The target is a YwbE family protein.

Target sequence: MSLSRDGTRREDIQPGAHVLIVLKKDQRTGKTTEGFVKDILTRSPRHSRGIKVRLTTMAVGRVQKILPSHPGGSPKAPQPDRGQDST

Starting antibody Fv, numbered sequentially along each chain: VH: QVQLVQSGAEVKKPGASVKVSCKGSGYTFTDYFMHWVRQAPGQRLEWIGEIDPEYDFIKYNQKFKGRVTLTVDISASTAYMELSSLRSEDTAVYYCARNDQLPDGIVLLIWGQGTLVTVSS VL: DVVMTQSPLSLPVTPGEPASISCRSSQSLLYSNGNNFLNWYLQKPGQSPQLLIYGASTRESGVPDRFSGSGSGTDFTLKISRVEAEDVGVYYCMQSSQLPFTFGQGTKVEIK

A model of the two together, with the target as the first chain:
Amino acid sequence: MSLSRDGTRREDIQPGAHVLIVLKKDQRTGKTTEGFVKDILTRSPRHSRGIKVRLTTMAVGRVQKILPSHPGGSPKAPQPDRGQDST
Amino acid sequence: QVQLVQSGAEVKKPGASVKVSCKGSGYTFTDYFMHWVRQAPGQRLEWIGEIDPEYDFIKYNQKFKGRVTLTVDISASTAYMELSSLRSEDTAVYYCARNDQLPDGIVLLIWGQGTLVTVSS
Amino acid sequence: DVVMTQSPLSLPVTPGEPASISCRSSQSLLYSNGNNFLNWYLQKPGQSPQLLIYGASTRESGVPDRFSGSGSGTDFTLKISRVEAEDVGVYYCMQSSQLPFTFGQGTKVEIK
């Protein structure tokens, strides 16, 4: 199915995916922001600069890398009501 | 200089619809979500919804789902909010606001001047 | 929805005196990255809201240093060290951790 981890194909990204994105303000530096996908904003099947997503933290940017899935299945994304992850 | 300029005040009867415009200038319109917020007289601010102009990605406050429609015209750098089936409790000042990602926060930073919509019989 | 509760709702102050406004959220706004998704706005009479504080404690550019924010999780405070005439208006806290974004009831600060 998916063989690409560069985040340029929409089909490689699903809600809950662990990703590195570049925010608009960071495009010149290439600084990445790590998080979990909440919404997939790019409608086309591909985008050369990366698929635009919104993270569970509400940050918006283009995926640069899809990180490997982790055992356990539950997202470790910041959530206000998940105290075990926030301490 | 970044600005959001909204259309003028409206007076409507119950059951009608209203469409408020919000023109952005001084920035790249498609780089930011546009949000809509209202404030009834003497009441707190209330979030209506958001739209990503780049992809027409939209989320609505469930309170307004079915009555509110958000659209954009990218060539005119203009966002629109249409509210249908107006009731007297929809009387409010309606704001557009640009969503900004700051180093340590997600904020509604740049606001339009507000559009008074009065619904009266 | 995240419920935001402010106190007091009305705050008459003498010019030059301090003011303090409390905001509580029904859910924690603290994320594992250390950020609190709590913002403070001032709406001066006849104007649109303007951002004062974001991330619970960070002043927006151009905001005087007499304004400070503190707190974490569910309990937050905005302080004005010395209230000036230009500070009158309604202050709102707002959470931006999840949609819908929600605001407190507002605290009307006025000169007595």

All structures and binding changes here come from a model's prediction of each variant's interface, and none is measured.

The first design carries light-chain Phe37Tyr, in CDR-L1, and its predicted binding is much stronger than the start's. The phenylalanine only grazes target Thr57, whereas the tyrosine rests against it and hydrogen-bonds to its backbone. A polar group probably suits this spot beside a target loop better than a bare phenyl ring does. This design becomes the baseline.

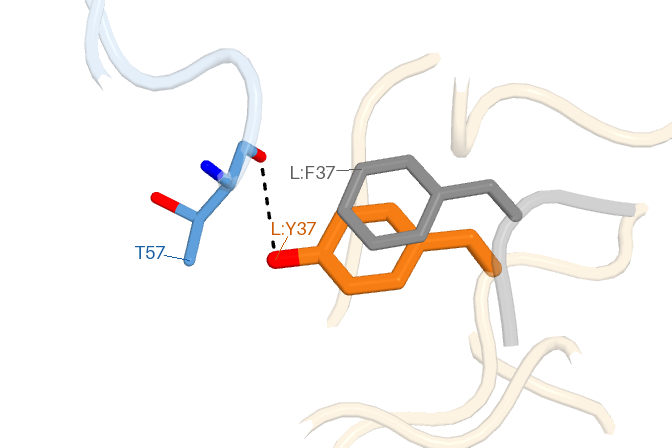
Light-chain Phe37Tyr beside target Thr57, with the old side chain in gray, the new one in orange and the target in blue. These views use one predicted model apiece and draw its polar contacts as dashes; a bond that most other predictions lack is treated as absent in the text.

Heavy-chain Phe33Leu, in CDR-H1, is predicted to weaken binding sharply. The baseline's ring lies against target Leu41 and Val60, but leucine hardly reaches Val60. The pose shifts, and heavy-chain Tyr55 loses its packing with target Leu41 and Thr42 and its backbone hydrogen bond to Arg43. A new salt bridge from heavy-chain Glu54 to target Lys24 does not make up the difference. The broad ring seems to seat the neighboring loop as well as cover hydrophobic surface, and Phe33 stays.

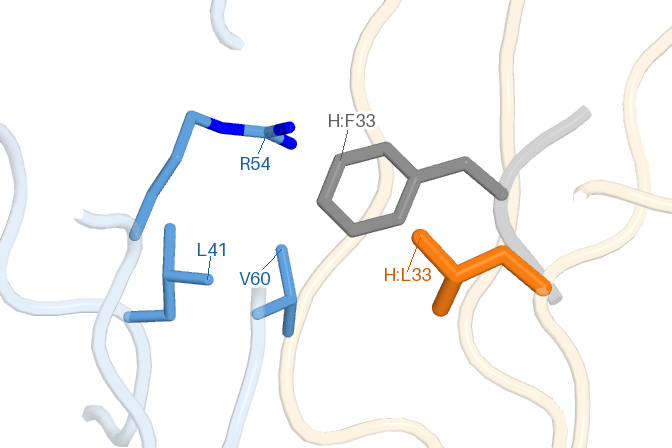
Heavy-chain Phe33Leu with target Leu41, Arg54 and Val60.

With heavy-chain Glu50Asp, in CDR-H2, predicted binding is much weaker. The glutamate forms a salt bridge with Arg54 on a target strand. Aspartate keeps the charge but is one methylene shorter, so it may fall short of the arginine, although this variant cannot be placed reliably enough to tell. The baseline is unchanged.

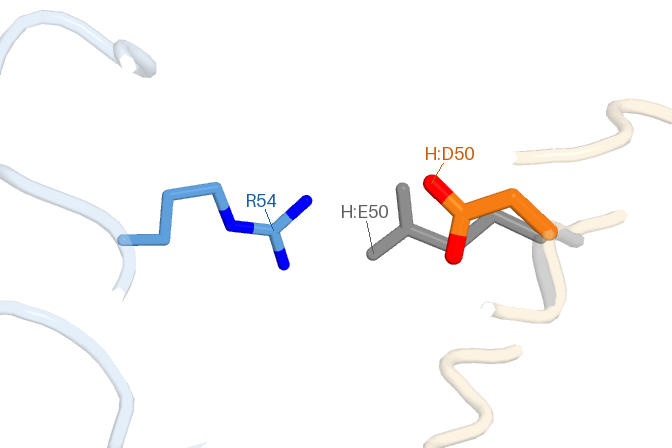
Heavy-chain Glu50Asp near target Arg54, with the variant laid onto the baseline's pose.

Light-chain Tyr37Ser, in CDR-L1, is predicted to strengthen binding. Serine gives up the tyrosine's packing and hydrogen bond at target Thr57 and has no lasting target contact of its own. The pose shifts, however, and light-chain Tyr31 takes over the bond to the Thr57 backbone. A small polar residue may leave the loop room to settle more favorably. Ser37 enters the baseline.

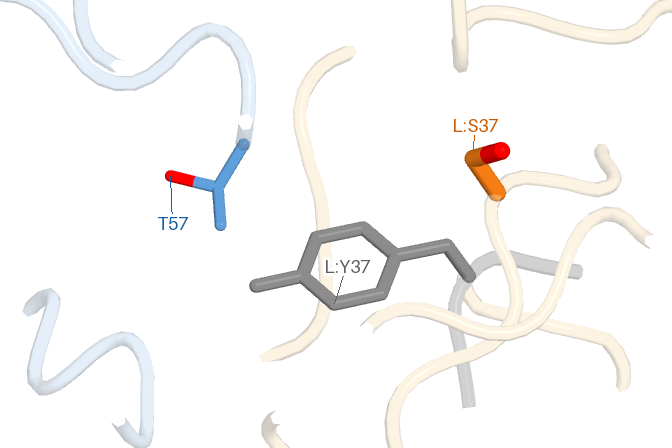
Light-chain Tyr37Ser beside target Thr57.

Next is heavy-chain Asp31Thr, in CDR-H1, for which predicted binding is far weaker. Threonine still touches Lys24, in a target helix, but has no charge to continue the aspartate's salt bridge with it. Heavy-chain Asp52 also loses the contact it makes with target Leu41 in the baseline. The missing charge pair is the likely cost, and the mutation is dropped.

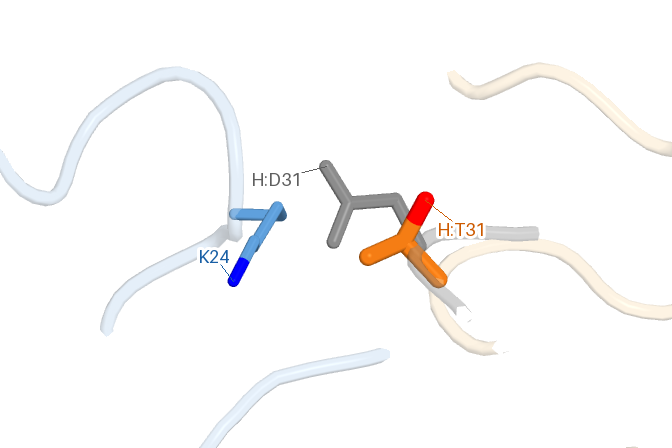
Heavy-chain Asp31Thr beside target Lys24.

In CDR-H3, heavy-chain Leu102Val is predicted to weaken binding. Neither side chain holds a consistent contact with the target, yet packing disappears between heavy-chain Gln101 and target Val60, and between heavy-chain Asp52 and target Leu41. The effect looks indirect, perhaps because the beta-branched valine alters the shape of the loop. The baseline keeps Leu102.

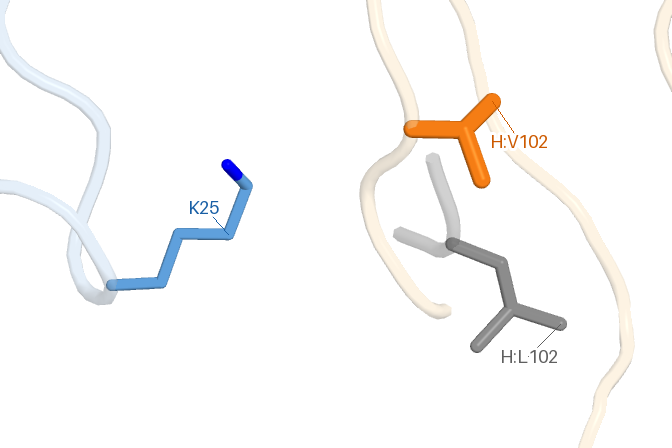
Heavy-chain Leu102Val with target Lys25.

Predicted binding is much weaker for heavy-chain Phe57Leu, in CDR-H2. The phenylalanine lies across target Asp39 and Leu41, and the smaller, nonplanar leucine plausibly cannot cover the same surface. The variant's docking is too uncertain to show what contacts remain. Phe57 is retained.

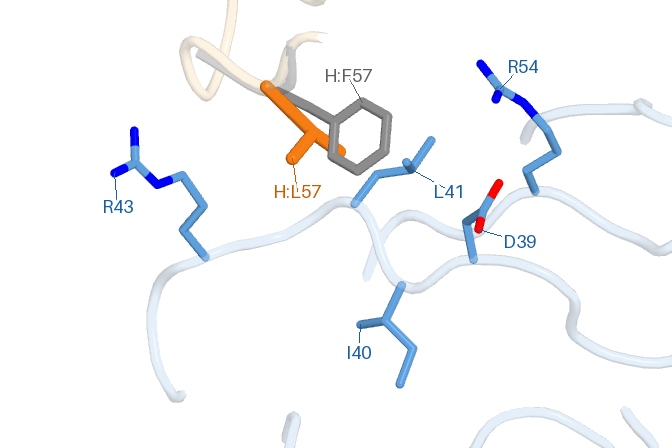
Heavy-chain Phe57Leu with target Asp39, Ile40, Leu41, Arg43 and Arg54.

Light-chain Phe101Tyr, in CDR-L3, gives weaker predicted binding. Phenylalanine sits against target Met58, while tyrosine only brushes it. The added hydroxyl may be hard to accommodate in the nonpolar cluster around this methionine, pushing the ring away. The mutation is not carried forward.

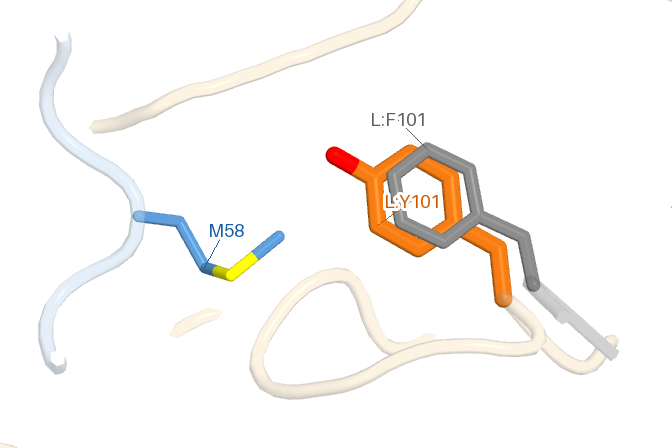
Light-chain Phe101Tyr beside target Met58.

Light-chain Ser97Phe, also in CDR-L3, leaves predicted binding about the same. Serine makes glancing contact with target Thr56 and Met58, and phenylalanine does so with Met58 alone. The extra bulk adds no real packing, so the position appears to contribute little with either residue. Ser97 remains in the baseline.

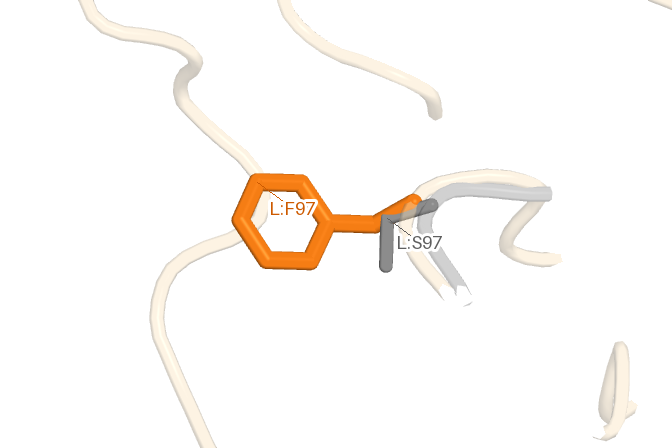
Light-chain Ser97Phe, with no target residue close enough to be drawn.

With light-chain Tyr31Gln, in CDR-L1, predicted binding is stronger. The tyrosine both leans on target Thr57 and hydrogen-bonds to its backbone. Glutamine keeps only the packing, in a shifted pose. These contacts do not explain the gain, though they suggest that the hydrogen bond is dispensable. Gln31 joins Ser37 in the baseline's light chain.

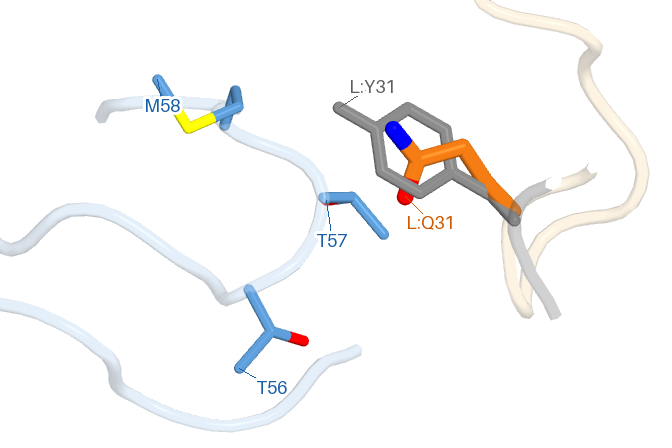
Light-chain Tyr31Gln with target Thr56, Thr57 and Met58.

Predicted binding is essentially unchanged by light-chain Asn33Ser, in the same loop. Asparagine just skims target Thr57, and the shorter serine makes no persistent contact. There seems to be little to lose here, and the baseline stays as it is.

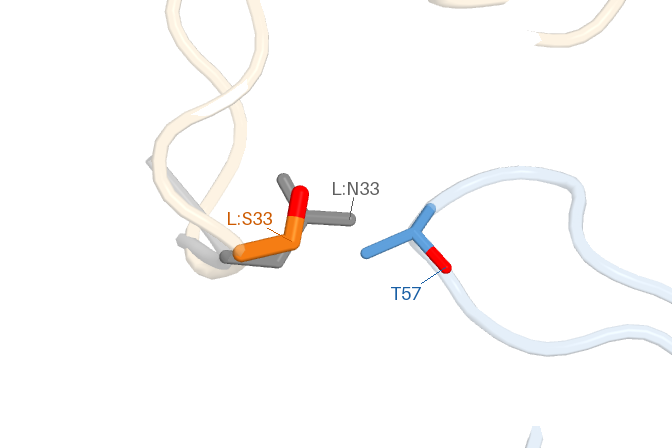
Light-chain Asn33Ser beside target Thr57.

Heavy-chain Glu50Asp, now made on the updated baseline, is again predicted to weaken binding greatly. Glutamate still pairs with target Arg54, and the aspartate variant once more lacks a dependable docked structure. The same result with two versions of CDR-L1 supports the idea that side-chain reach matters at this CDR-H2 position. Glu50 stays.

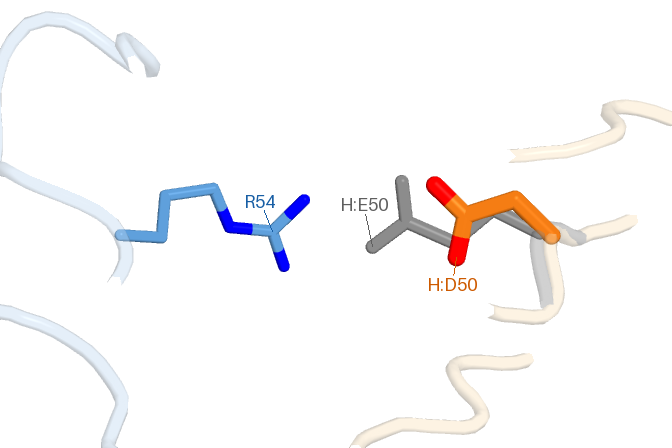
Heavy-chain Glu50Asp and target Arg54, with the variant superimposed on the current baseline's pose.

Heavy-chain Glu54Leu, also in CDR-H2, makes predicted binding far weaker. The glutamate forms salt bridges with both target Lys52 and Arg62. Leucine can form neither and would put a nonpolar group beside two positive charges. That is a likely cause, although the variant has no trustworthy pose to inspect. The mutation is set aside.

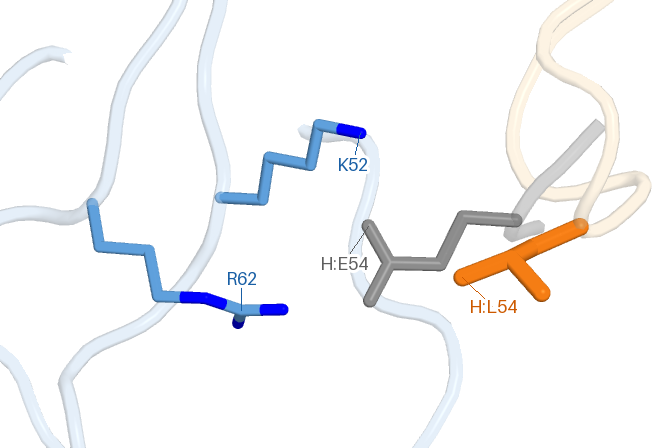
Heavy-chain Glu54Leu near target Lys52 and Arg62, with the variant laid onto the baseline's pose.

Back in CDR-H1, heavy-chain Asp31Asn is predicted to weaken binding. Asparagine has nearly the shape of aspartate and keeps the packing against target Lys24, but the salt bridge is gone. Threonine loses the same interaction, so both variants point to the negative charge as the useful feature. The baseline retains Asp31.

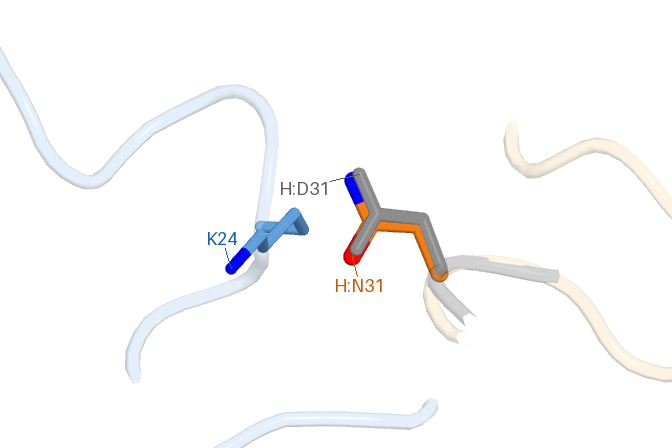
Heavy-chain Asp31Asn beside target Lys24, with the baseline laid onto the variant's pose.

For heavy-chain Gln101Met, in CDR-H3, predicted binding is much weaker. Glutamine lies along target Ala59 and Val60 and hydrogen-bonds to the Val60 backbone. Methionine keeps Ala59 but trades Val60 for target Leu23 and Lys25, and heavy-chain Asp52 loses its contact with target Leu41. The amide probably ties the loop to the target strand in a way that the new packing cannot replace. Gln101 is kept.

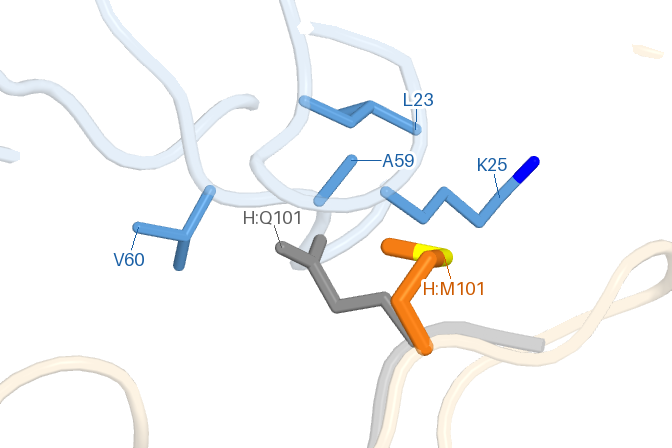
Heavy-chain Gln101Met with target Leu23, Lys25, Ala59 and Val60, with the baseline laid onto the variant's pose.

Heavy-chain Glu50Gln, in CDR-H2, is predicted to weaken binding severely. Glutamine matches glutamate in length but lacks the charge for a salt bridge to target Arg54, and the modelled complex is too uncertain to read. Taken with the aspartate designs, this suggests that the position needs charge and reach together. The baseline stands.

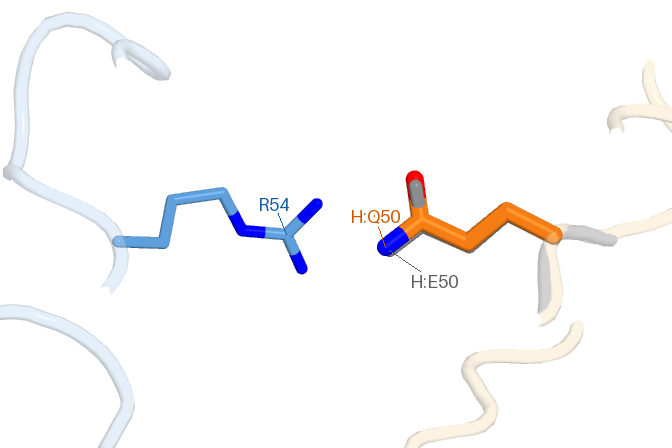
Heavy-chain Glu50Gln near target Arg54, with the variant laid onto the baseline's pose.

Light-chain Gln31Trp, in CDR-L1, yields weaker predicted binding. Tryptophan keeps the glutamine's contact with target Thr57 and adds one with Thr56, so the contacts alone do not account for the loss. Since tyrosine also trails glutamine here, a flexible polar side chain may fit this threonine-bearing loop better than a rigid aromatic one. Gln31 stays.

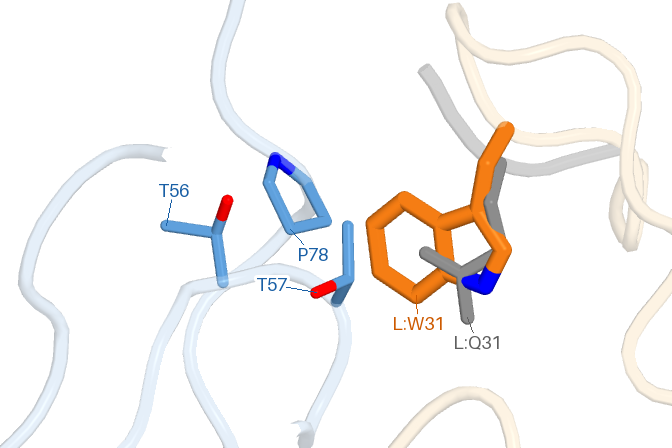
Light-chain Gln31Trp with target Thr56, Thr57 and Pro78, with the baseline laid onto the variant's pose.

The best design of the series differs from the start by light-chain Tyr31Gln and Phe37Ser. Its predicted binding is much stronger than the start's, and its interface is modelled with confidence.

Final sequence: VH: QVQLVQSGAEVKKPGASVKVSCKGSGYTFTDYFMHWVRQAPGQRLEWIGEIDPEYDFIKYNQKFKGRVTLTVDISASTAYMELSSLRSEDTAVYYCARNDQLPDGIVLLIWGQGTLVTVSS VL: DVVMTQSPLSLPVTPGEPASISCRSSQSLLQSNGNNSLNWYLQKPGQSPQLLIYGASTRESGVPDRFSGSGSGTDFTLKISRVEAEDVGVYYCMQSSQLPFTFGQGTKVEIK

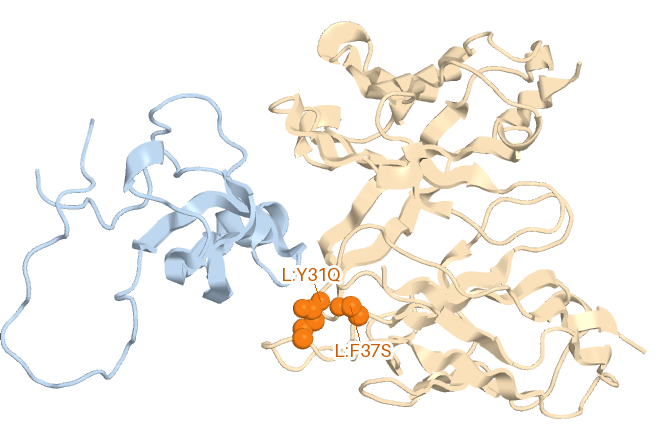
The whole final complex, with the target in pale blue, the binder in pale orange and the side chains of light-chain Gln31 and Ser37 as orange spheres.

The predictions favor a binder that meets this target's basic residues with well-placed acids. Heavy-chain Asp31 pairs with target Lys24, heavy-chain Glu50 with target Arg54, and heavy-chain Glu54 with target Lys52 and Arg62. Alongside these, the model prefers aromatic rings at heavy-chain Phe33 and Phe57, around target Leu41, and an amide at heavy-chain Gln101 that can bond to the target's Val60 backbone. Light-chain Phe101 supplies a nonpolar ring against target Met58.

Other contacts are present in the final model but are not tested by mutation. Heavy-chain Asp52 and Lys59 form salt bridges with target Lys52 and Asp39, respectively. Heavy-chain Tyr55 packs into the target's Leu41 and Thr42 loop and hydrogen-bonds to Thr42, Arg43 and Arg62, while heavy-chain Ile106 and light-chain Leu99 help surround target Met58.

Near target Thr57, the predictions favor polar, nonaromatic side chains, with glutamine at light-chain 31 and serine at light-chain 37, even though larger rings can make more contact. They argue against neutralizing the tested heavy-chain acids, shortening heavy-chain Glu50, or replacing heavy-chain Phe33 or Phe57 with leucine. They also disfavor methionine at heavy-chain 101, tyrosine at light-chain 101, and valine at heavy-chain 102, where leucine appears to support the interface indirectly.